User: The target is an ABM domain-containing protein from Gammaproteobacteria: MIIVKGSFPIKEDEQPDALALVQALASASRGERGCLAYEVYLQADAPRVIMVWQQWSNLDALEIHFGSEHVGAFLDAIPDMIDGDVTSARFDVSSMDGDPIVEEVGEIVPMVLADNIILH

The starting antibody Fv, numbered sequentially along each chain, is: VH: EVQLVESGGGLVQPGGSLRLSCAASGFHIYGHAMHWVRQAPGQGLEWVAYIHPALDRTSYADSVKGRFTISADTSKNTAYLQMNSLRAEDTAVYYCARSQVVQDGDRASYSFAYWGQGTLVTVSS VL: DIQMTQSPSSLSASVGDRVTITCRASQSIYNFLAWYQQKPGKAPKLLIYSASTLQSGVPSRFSGSRSGTDFTLTISSLQPEDFATYYCQQDYDDDLVFTFGQGTKVEIK

Backbone model:
């Protein structure tokens, strides 16, 4: 299982439009077969920062997601709204709390900080 | 329209280095699996390297591991193949390709749906 | 690495013939196989992916099938433009290593 966290600092006057774009991206992404979760948050101390929390079944599902039309449309629209550094983190998780699979001791996967959504 | 245009091929001596470029248009390479595939004169196809820029994933054929490096510059929408310690057997037409990544059950097909025209690399004394 | 063995290495055929090319994987790859056509001096062209799915724009005379680790490309009625070299390719390997067969050249009889 792959977890992806992304943070998008938005221009103050673009925040409602950017939030609508991110919510549209989330709605389309939840329809993908390998998407286990796609959640949108605002940072409590800085609501112009939009955070996305994603869960994907495997790397193939995440590759399909990045190549989708709805991600392409998002990448076309979002750059002009950004004010600051976009950051992301990816976590490779071999098991979850409450996993019903008990044949082996749960594996702690080292945190792999994969790079980086790069804005154009 | 998806287009891939290779450049940087040429004549190089054994032990030399060369960098190939694949300029992409009609899509963002950031979200797509990009490949290099080579074909020696009169021979079959050999896959060389893979990159997915968003995932920062790479893989290499055993024949080129440690000598070749695939990379991408998403700001230029361009993939690269840095070829070092070149040998005569590296002589080939080098194609850039993009996968069509299509869900098939719990996995994906990574078939090469888009190809450039190729660039010739000749390694000769 | 997963090895792909094509047969025959070459064949001669006439326009209108039914042509069958086979590809064997060294282990189970399920349906993760593609077929390509290549004409001299040209880049390869994807014909079939996922063993049997026809790529958009490819004529319906091309078809693919699987039986275990054996994969078949069939051209139901060979046309003049079908004289080319055909390659199979596996995309199952978890290490993201992609392997082509050695190719099958289809020539005019």
């Amino acid at each position: 299982m792959i977890i992806v966290k992304g943070s998008f600092p938005i221009k103050e006057d673009e925040q409602p439009d950017a939030l609508a774009l991110v919510q549209a991206l989330a709605s389309a992404s939840r329809g993908e077969r390998g998407c286990l979760a796609y959640e949108v948050y605002l940072q409590a101390d800085a609501p112009r920062v939009i955070m996305v929390w994603q869960q994907w079944s495997n790397l193939d599902a995440l590759e399909i997601h990045f190549g989708s039309e709805h991600v392409g449309a998002f990448l076309d629209a979002i750059p002009d709204m950004i004010d600051g550094d976009v950051t992301s983190a990816r976590f490779d998780v071999s098991s979850m709390d409450g996993d019903p699979i008990v044949e082996e001791v749960g594996e702690i996967v080292p945190m792999v900080l994969a790079d980086n959504i790069i804005l154009h | 329209e998806v287009q891939l245009v290779e450049s940087g091929g040429g004549l190089v001596q054994p032990g030399g280095s060369l960098r190939l470029s694949c300029a992409a248009s009609g899509f963002h390479i950031y979200g797509h699996a990009m490949h290099w595939v080579r074909q020696a004169p009169g021979q079959g196809l050999e896959w060389v390297a893979y990159i997915h820029p968003a995932l920062d994933r790479t893989s290499y054929a055993d024949s080129v591991k440690g000598r070749f490096t695939i990379s991408a510059d998403t700001s230029k929408n361009t993939a690269y193949l840095q070829m070092n310690s070149l040998r005569a057997e590296d002589t080939a037409v080098y194609y850039c390709a993009r996968s069509q990544v299509v869900q098939d059950g719990d996995r994906a097909s990574y078939s090469f749906a888009y190809w450039g025209q190729g660039t010739l690399v000749t390694v000769s004394s | 690495d997963i090895q792909m063995t094509q047969s025959p290495s070459s064949l001669s055929a006439s326009v209108g013939d039914r042509v069958t090319i086979t590809c064997r994987a060294s282990q189970s790859i399920y349906n993760f196989l593609a077929w390509y056509q290549q004409k001299p001096g040209k880049a390869p062209k994807l014909l079939i992916y996922s063993a049997s799915t026809l790529q958009s724009g490819v004529p319906s005379r091309f078809s693919g099938s699987r039986s275990g680790t054996d994969f078949t490309l069939t051209i139901s009625s060979l046309q003049p433009e079908d004289f080319a070299t055909y390659y199979c390719q596996q995309d199952y390997d978890d290490d993201l290593v992609f392997t082509f067969g050695q190719g099958t050249k289809v020539e005019i009889k």

All structures and binding effects here are computed estimates, not measurements.

Judge the variant with heavy-chain H52->R and L55->P: does predicted binding drop?

Advisor: Yes, it drops sharply. Heavy-chain H52 starts against target E63, while heavy-chain L55 touches target L62, E63 and F66 and makes a backbone hydrogen bond to target R90. The variant has no reliable pose, and neither mutation can be blamed alone.

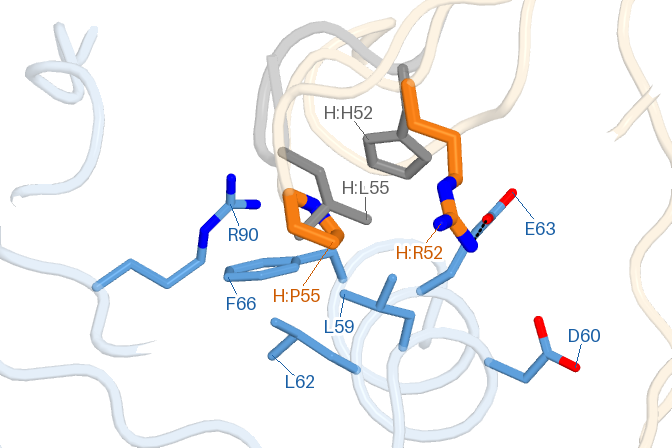
Heavy-chain H52->R and L55->P near target E63, F66 and R90, with old side chains gray, new ones orange and target residues blue. Throughout, dashed lines are the polar contacts of just the one model drawn; a bond that most other predictions lack is treated as absent in the text.

User: Could heavy-chain L55->D weaken the interaction?

Advisor: Yes, it is predicted to weaken it greatly. No convincing pose emerges. Aspartate probably fails because it replaces hydrophobic contact with target L62 and F66 with a negative charge beside target E63.

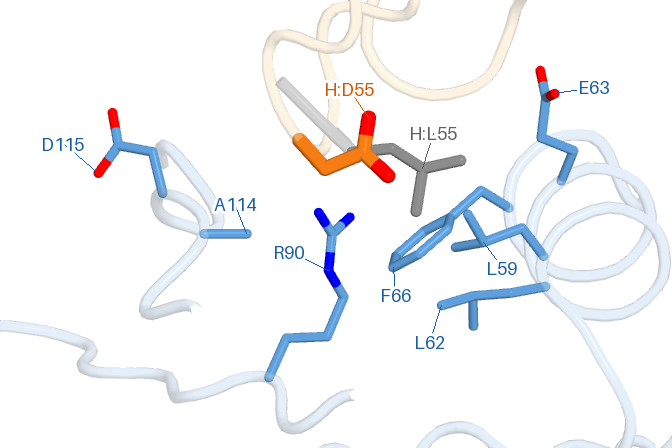
Heavy-chain L55->D, overlaid on the earlier pose, near target L62, E63 and F66.

User: I'm curious whether heavy-chain L55->E holds the target more firmly than the best design so far.

Advisor: No, far less firmly in the prediction, again without a dependable pose. Glutamate reaches farther than aspartate, so extra length apparently cannot make an acid suit the leucine's site.

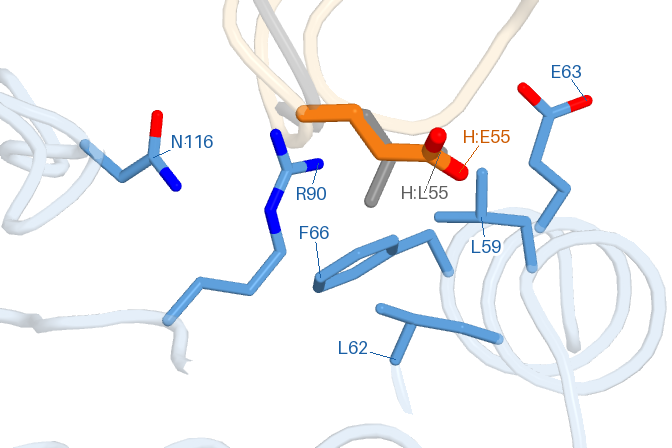
Heavy-chain L55->E beside target L62, E63 and F66.

User: Is binding worse or better with heavy-chain A54->W?

Advisor: Much worse, as modelled. The alanine rests against target F66, and with tryptophan the complex cannot be placed with confidence. There may be too little room for a large ring.

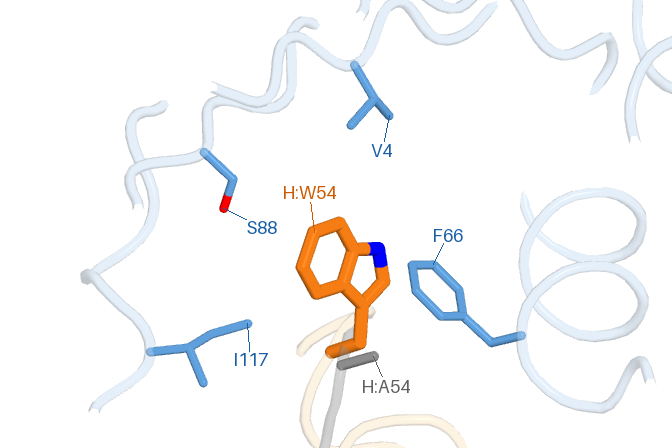
Heavy-chain A54->W with target V4, F66 and S88.

User: Briefly: heavy-chain H52->K and binding?

Advisor: No appreciable predicted effect. Lysine keeps the histidine's contact with target E63 and adds a salt bridge. However, heavy-chain Y50 loses its hydrogen bond to that glutamate, and heavy-chain L55 lets go of target L62 and R90. These changes may cancel, and the mutation is not kept.

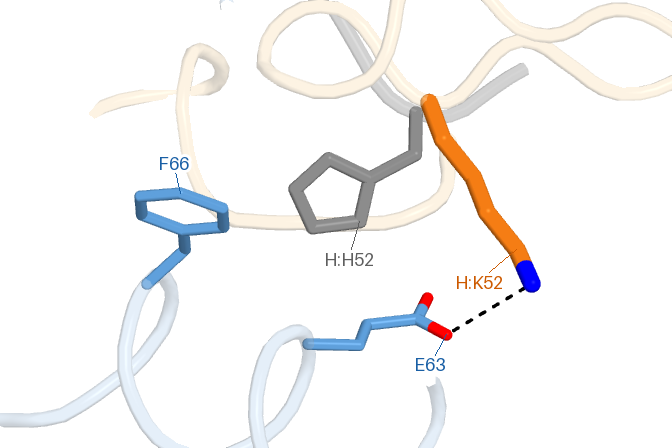
Heavy-chain H52->K beside target E63 and F66.

User: Does the heavy-chain L55->F variant bind more tightly or more loosely than the best design so far?

Advisor: Neither; it is expected to bind about as well. Phenylalanine covers the leucine's patch and also touches target L59 and R90, but the backbone hydrogen bond to R90 disappears, as does the one from heavy-chain D106 to target N58. A larger hydrophobic residue seems tolerated without net gain, so the starting design stays.

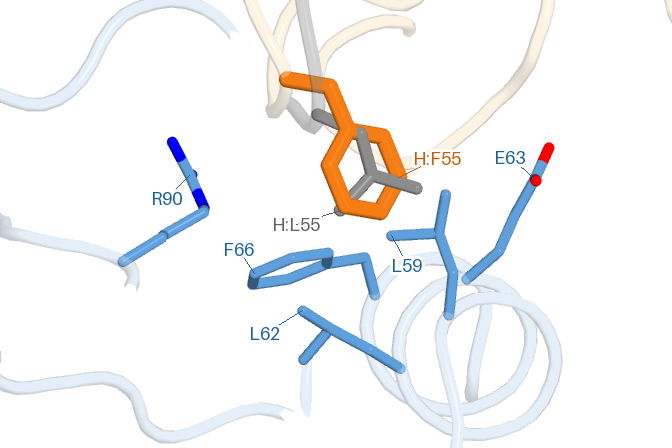
Heavy-chain L55->F among target L59, L62, F66 and R90.

User: Judge the variant with heavy-chain G31->V and H52->R: does binding drop?

Advisor: Yes, predicted binding falls steeply. Heavy-chain G31 originally shares a backbone-to-backbone hydrogen bond with target G67, and heavy-chain H52 touches target E63, but this variant gives no trustworthy pose. Both variants carrying H52->R fare badly, which casts suspicion on the arginine without isolating it.

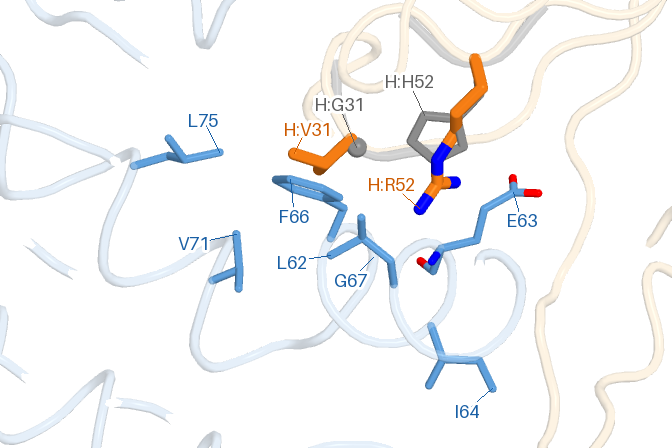
Heavy-chain G31->V and H52->R, overlaid on the earlier pose, near target E63, F66 and G67.

User: Could heavy-chain G105->Y weaken the interaction?

Advisor: Unlikely; the modelled strength stays similar. Glycine and tyrosine both merely graze target R33 from CDR-H3, so the ring seems to add little. Elsewhere, heavy-chain L55 gains contact with target L59, while heavy-chain V101 and Y110 lose target I64 and D60, respectively. The glycine stays.

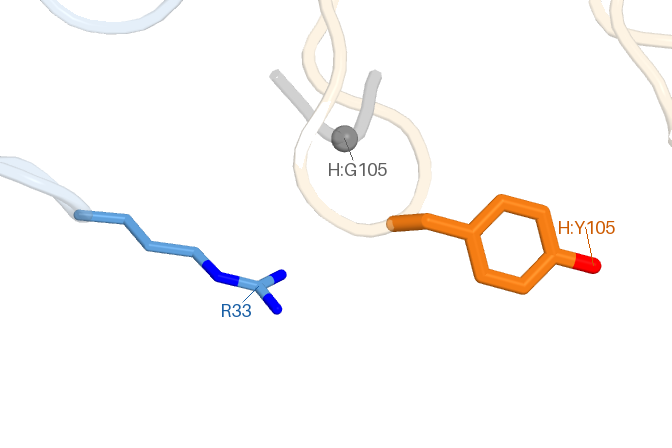
Heavy-chain G105->Y near target R33.

User: I'd like to know whether heavy-chain L55->M leaves the target more firmly bound than the best design so far does.

Advisor: Yes, far more firmly, by prediction. Methionine keeps the leucine's contacts with target L62, E63 and F66, reaches target L59 and, unlike phenylalanine, preserves the backbone hydrogen bond to target R90. Its flexible, unbranched hydrophobic chain plausibly fits this helix surface better.

Heavy-chain H28 also gains a hydrogen bond to the backbone of target G72, although heavy-chain Y50 loses its bond to target E63. This variant becomes the best design so far.

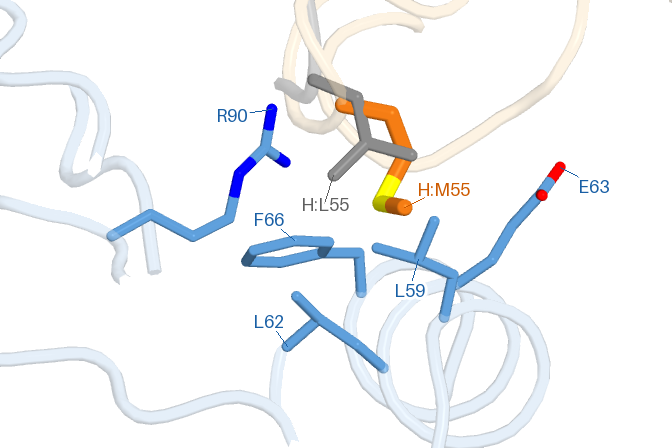
Heavy-chain L55->M, with the old binder overlaid on the new pose, among target L59, L62, E63, F66 and R90.

User: With that methionine in place, is binding worse or better with heavy-chain G31->W?

Advisor: Much worse, the prediction says. Tryptophan lies against target F66 and L75, but the glycine's backbone bond to target G67 is gone. The pose shifts, and heavy-chain H28 loses target G72 and L75, suggesting that the bulk displaces CDR-H1.

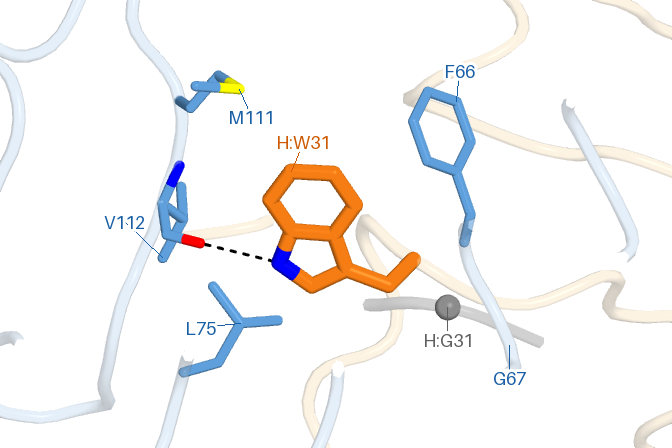
Heavy-chain G31->W near target F66, G67 and L75.

User: Briefly: heavy-chain G31->P and binding?

Advisor: It severely impairs predicted binding. Proline also trades the bond to target G67 for contact with target F66 and L75, while heavy-chain H28 and H32 lose target G72 and G67, respectively. New hydrophobic contact here apparently cannot make up for the loop's lost hydrogen bonds.

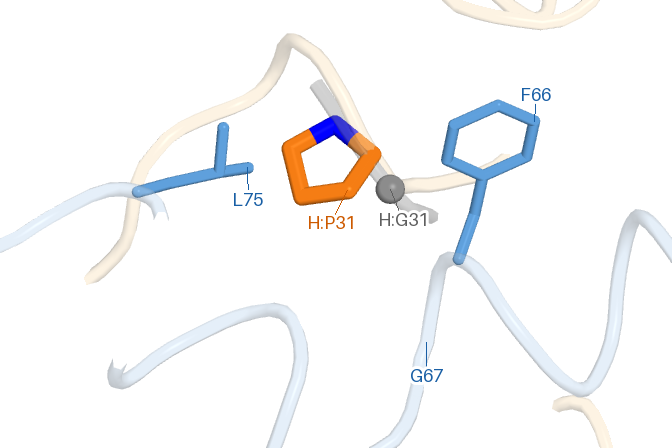
Heavy-chain G31->P near target F66, G67 and L75.

User: Does the variant with heavy-chain G31->S and Y110->R bind more tightly or more loosely than the best design so far?

Advisor: More tightly, as computed. Serine gives up the bond to target G67 but touches target F66 and hydrogen-bonds to its backbone. In CDR-H3, arginine replaces the tyrosine's hydrogen bonds and packing at target D60 and E63 with salt bridges to both, a natural match for this acidic patch.

Heavy-chain Y50 regains its bond to target E63, while heavy-chain R57 loses its salt bridge there. Either mutation or both could account for the gain, and both are carried forward.

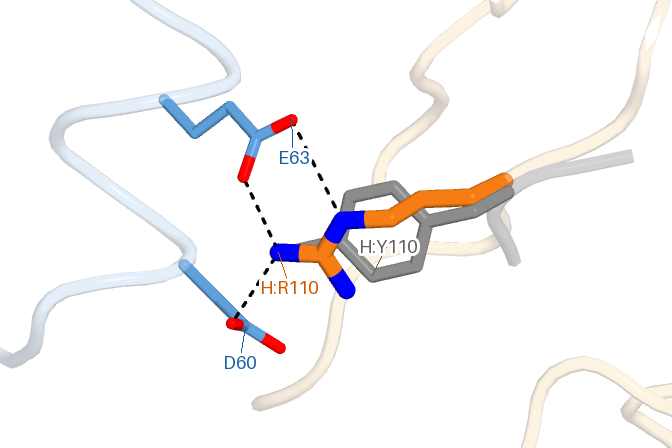
Heavy-chain Y110->R beside target D60 and E63.

User: Judge the heavy-chain R107->K variant: does binding drop?

Advisor: No, it is predicted to hold steady. Arginine only brushes target D60 and I64, and lysine only brushes D60. Keeping the charge at such a marginal contact probably changes little, and the arginine stays.

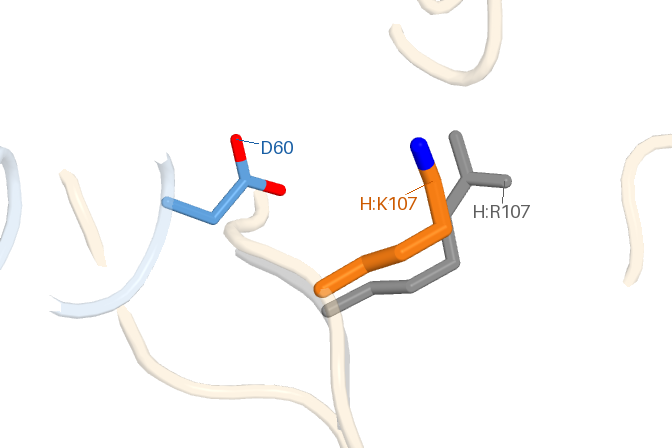
Heavy-chain R107->K near target D60.

User: Could heavy-chain Y50->N weaken the interaction?

Advisor: Unlikely; it is predicted to strengthen it. The tyrosine hydrogen-bonds to target E63, whereas asparagine makes no lasting target contact, so its own contacts do not explain the gain. Heavy-chain R57 does recover its salt bridge to target E63, perhaps because the smaller neighbour leaves it room. The mutation is kept.

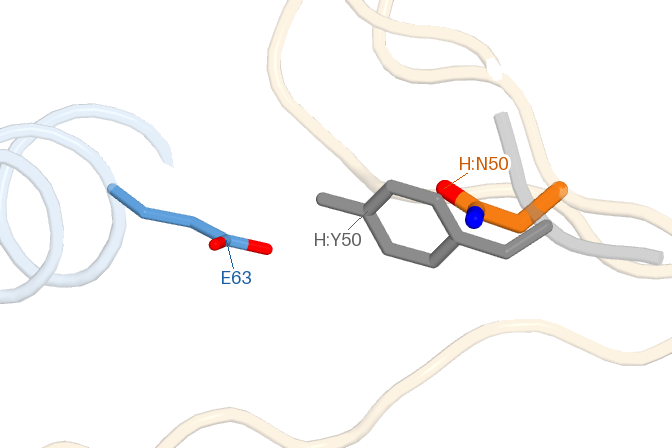
Heavy-chain Y50->N near target E63.

User: Which design is best overall?

Advisor: The one with heavy-chain G31->S, Y50->N, L55->M and Y110->R, predicted to bind far better than the start: VH: EVQLVESGGGLVQPGGSLRLSCAASGFHIYSHAMHWVRQAPGQGLEWVANIHPAMDRTSYADSVKGRFTISADTSKNTAYLQMNSLRAEDTAVYYCARSQVVQDGDRASRSFAYWGQGTLVTVSS VL: DIQMTQSPSSLSASVGDRVTITCRASQSIYNFLAWYQQKPGKAPKLLIYSASTLQSGVPSRFSGSRSGTDFTLTISSLQPEDFATYYCQQDYDDDLVFTFGQGTKVEIK

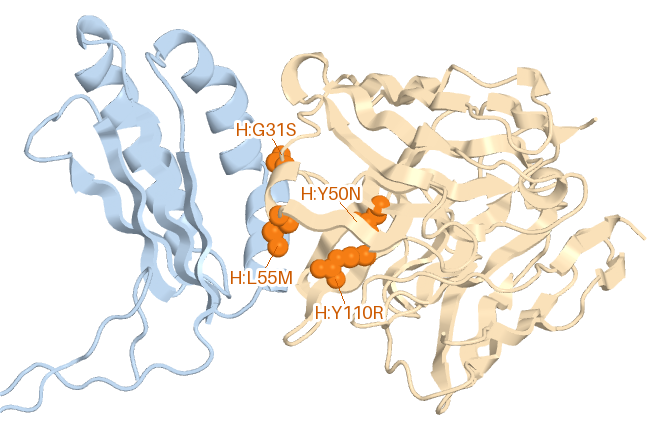
The final complex, with the target pale blue, the binder pale orange and the mutated side chains as orange spheres.

User: What does this target want from a binder?

Advisor: The predictions favor an interface carried by heavy-chain loops, with no evident light-chain role. At heavy-chain position 55 they favor flexible, hydrophobic methionine against target L59, L62 and F66, with a small neighbour at 54. Target D60 and E63 suit positive partners: heavy-chain R110 bridges both, and heavy-chain R57 bridges E63, possibly helped by the shorter heavy-chain N50.

Heavy-chain position 31 appears to need a small residue that hydrogen-bonds to the target backbone. Around these, heavy-chain H28 bonds to target D76, heavy-chain D106 pairs with target R33, and heavy-chain Q103 and A108 cover target I64.

On the heavy chain, the predictions disfavor acids at 55, tryptophan at 54, and tryptophan or proline at 31. Arginine at 52, proline at 55 and valine at 31 are also suspect, though they appear only in paired mutations.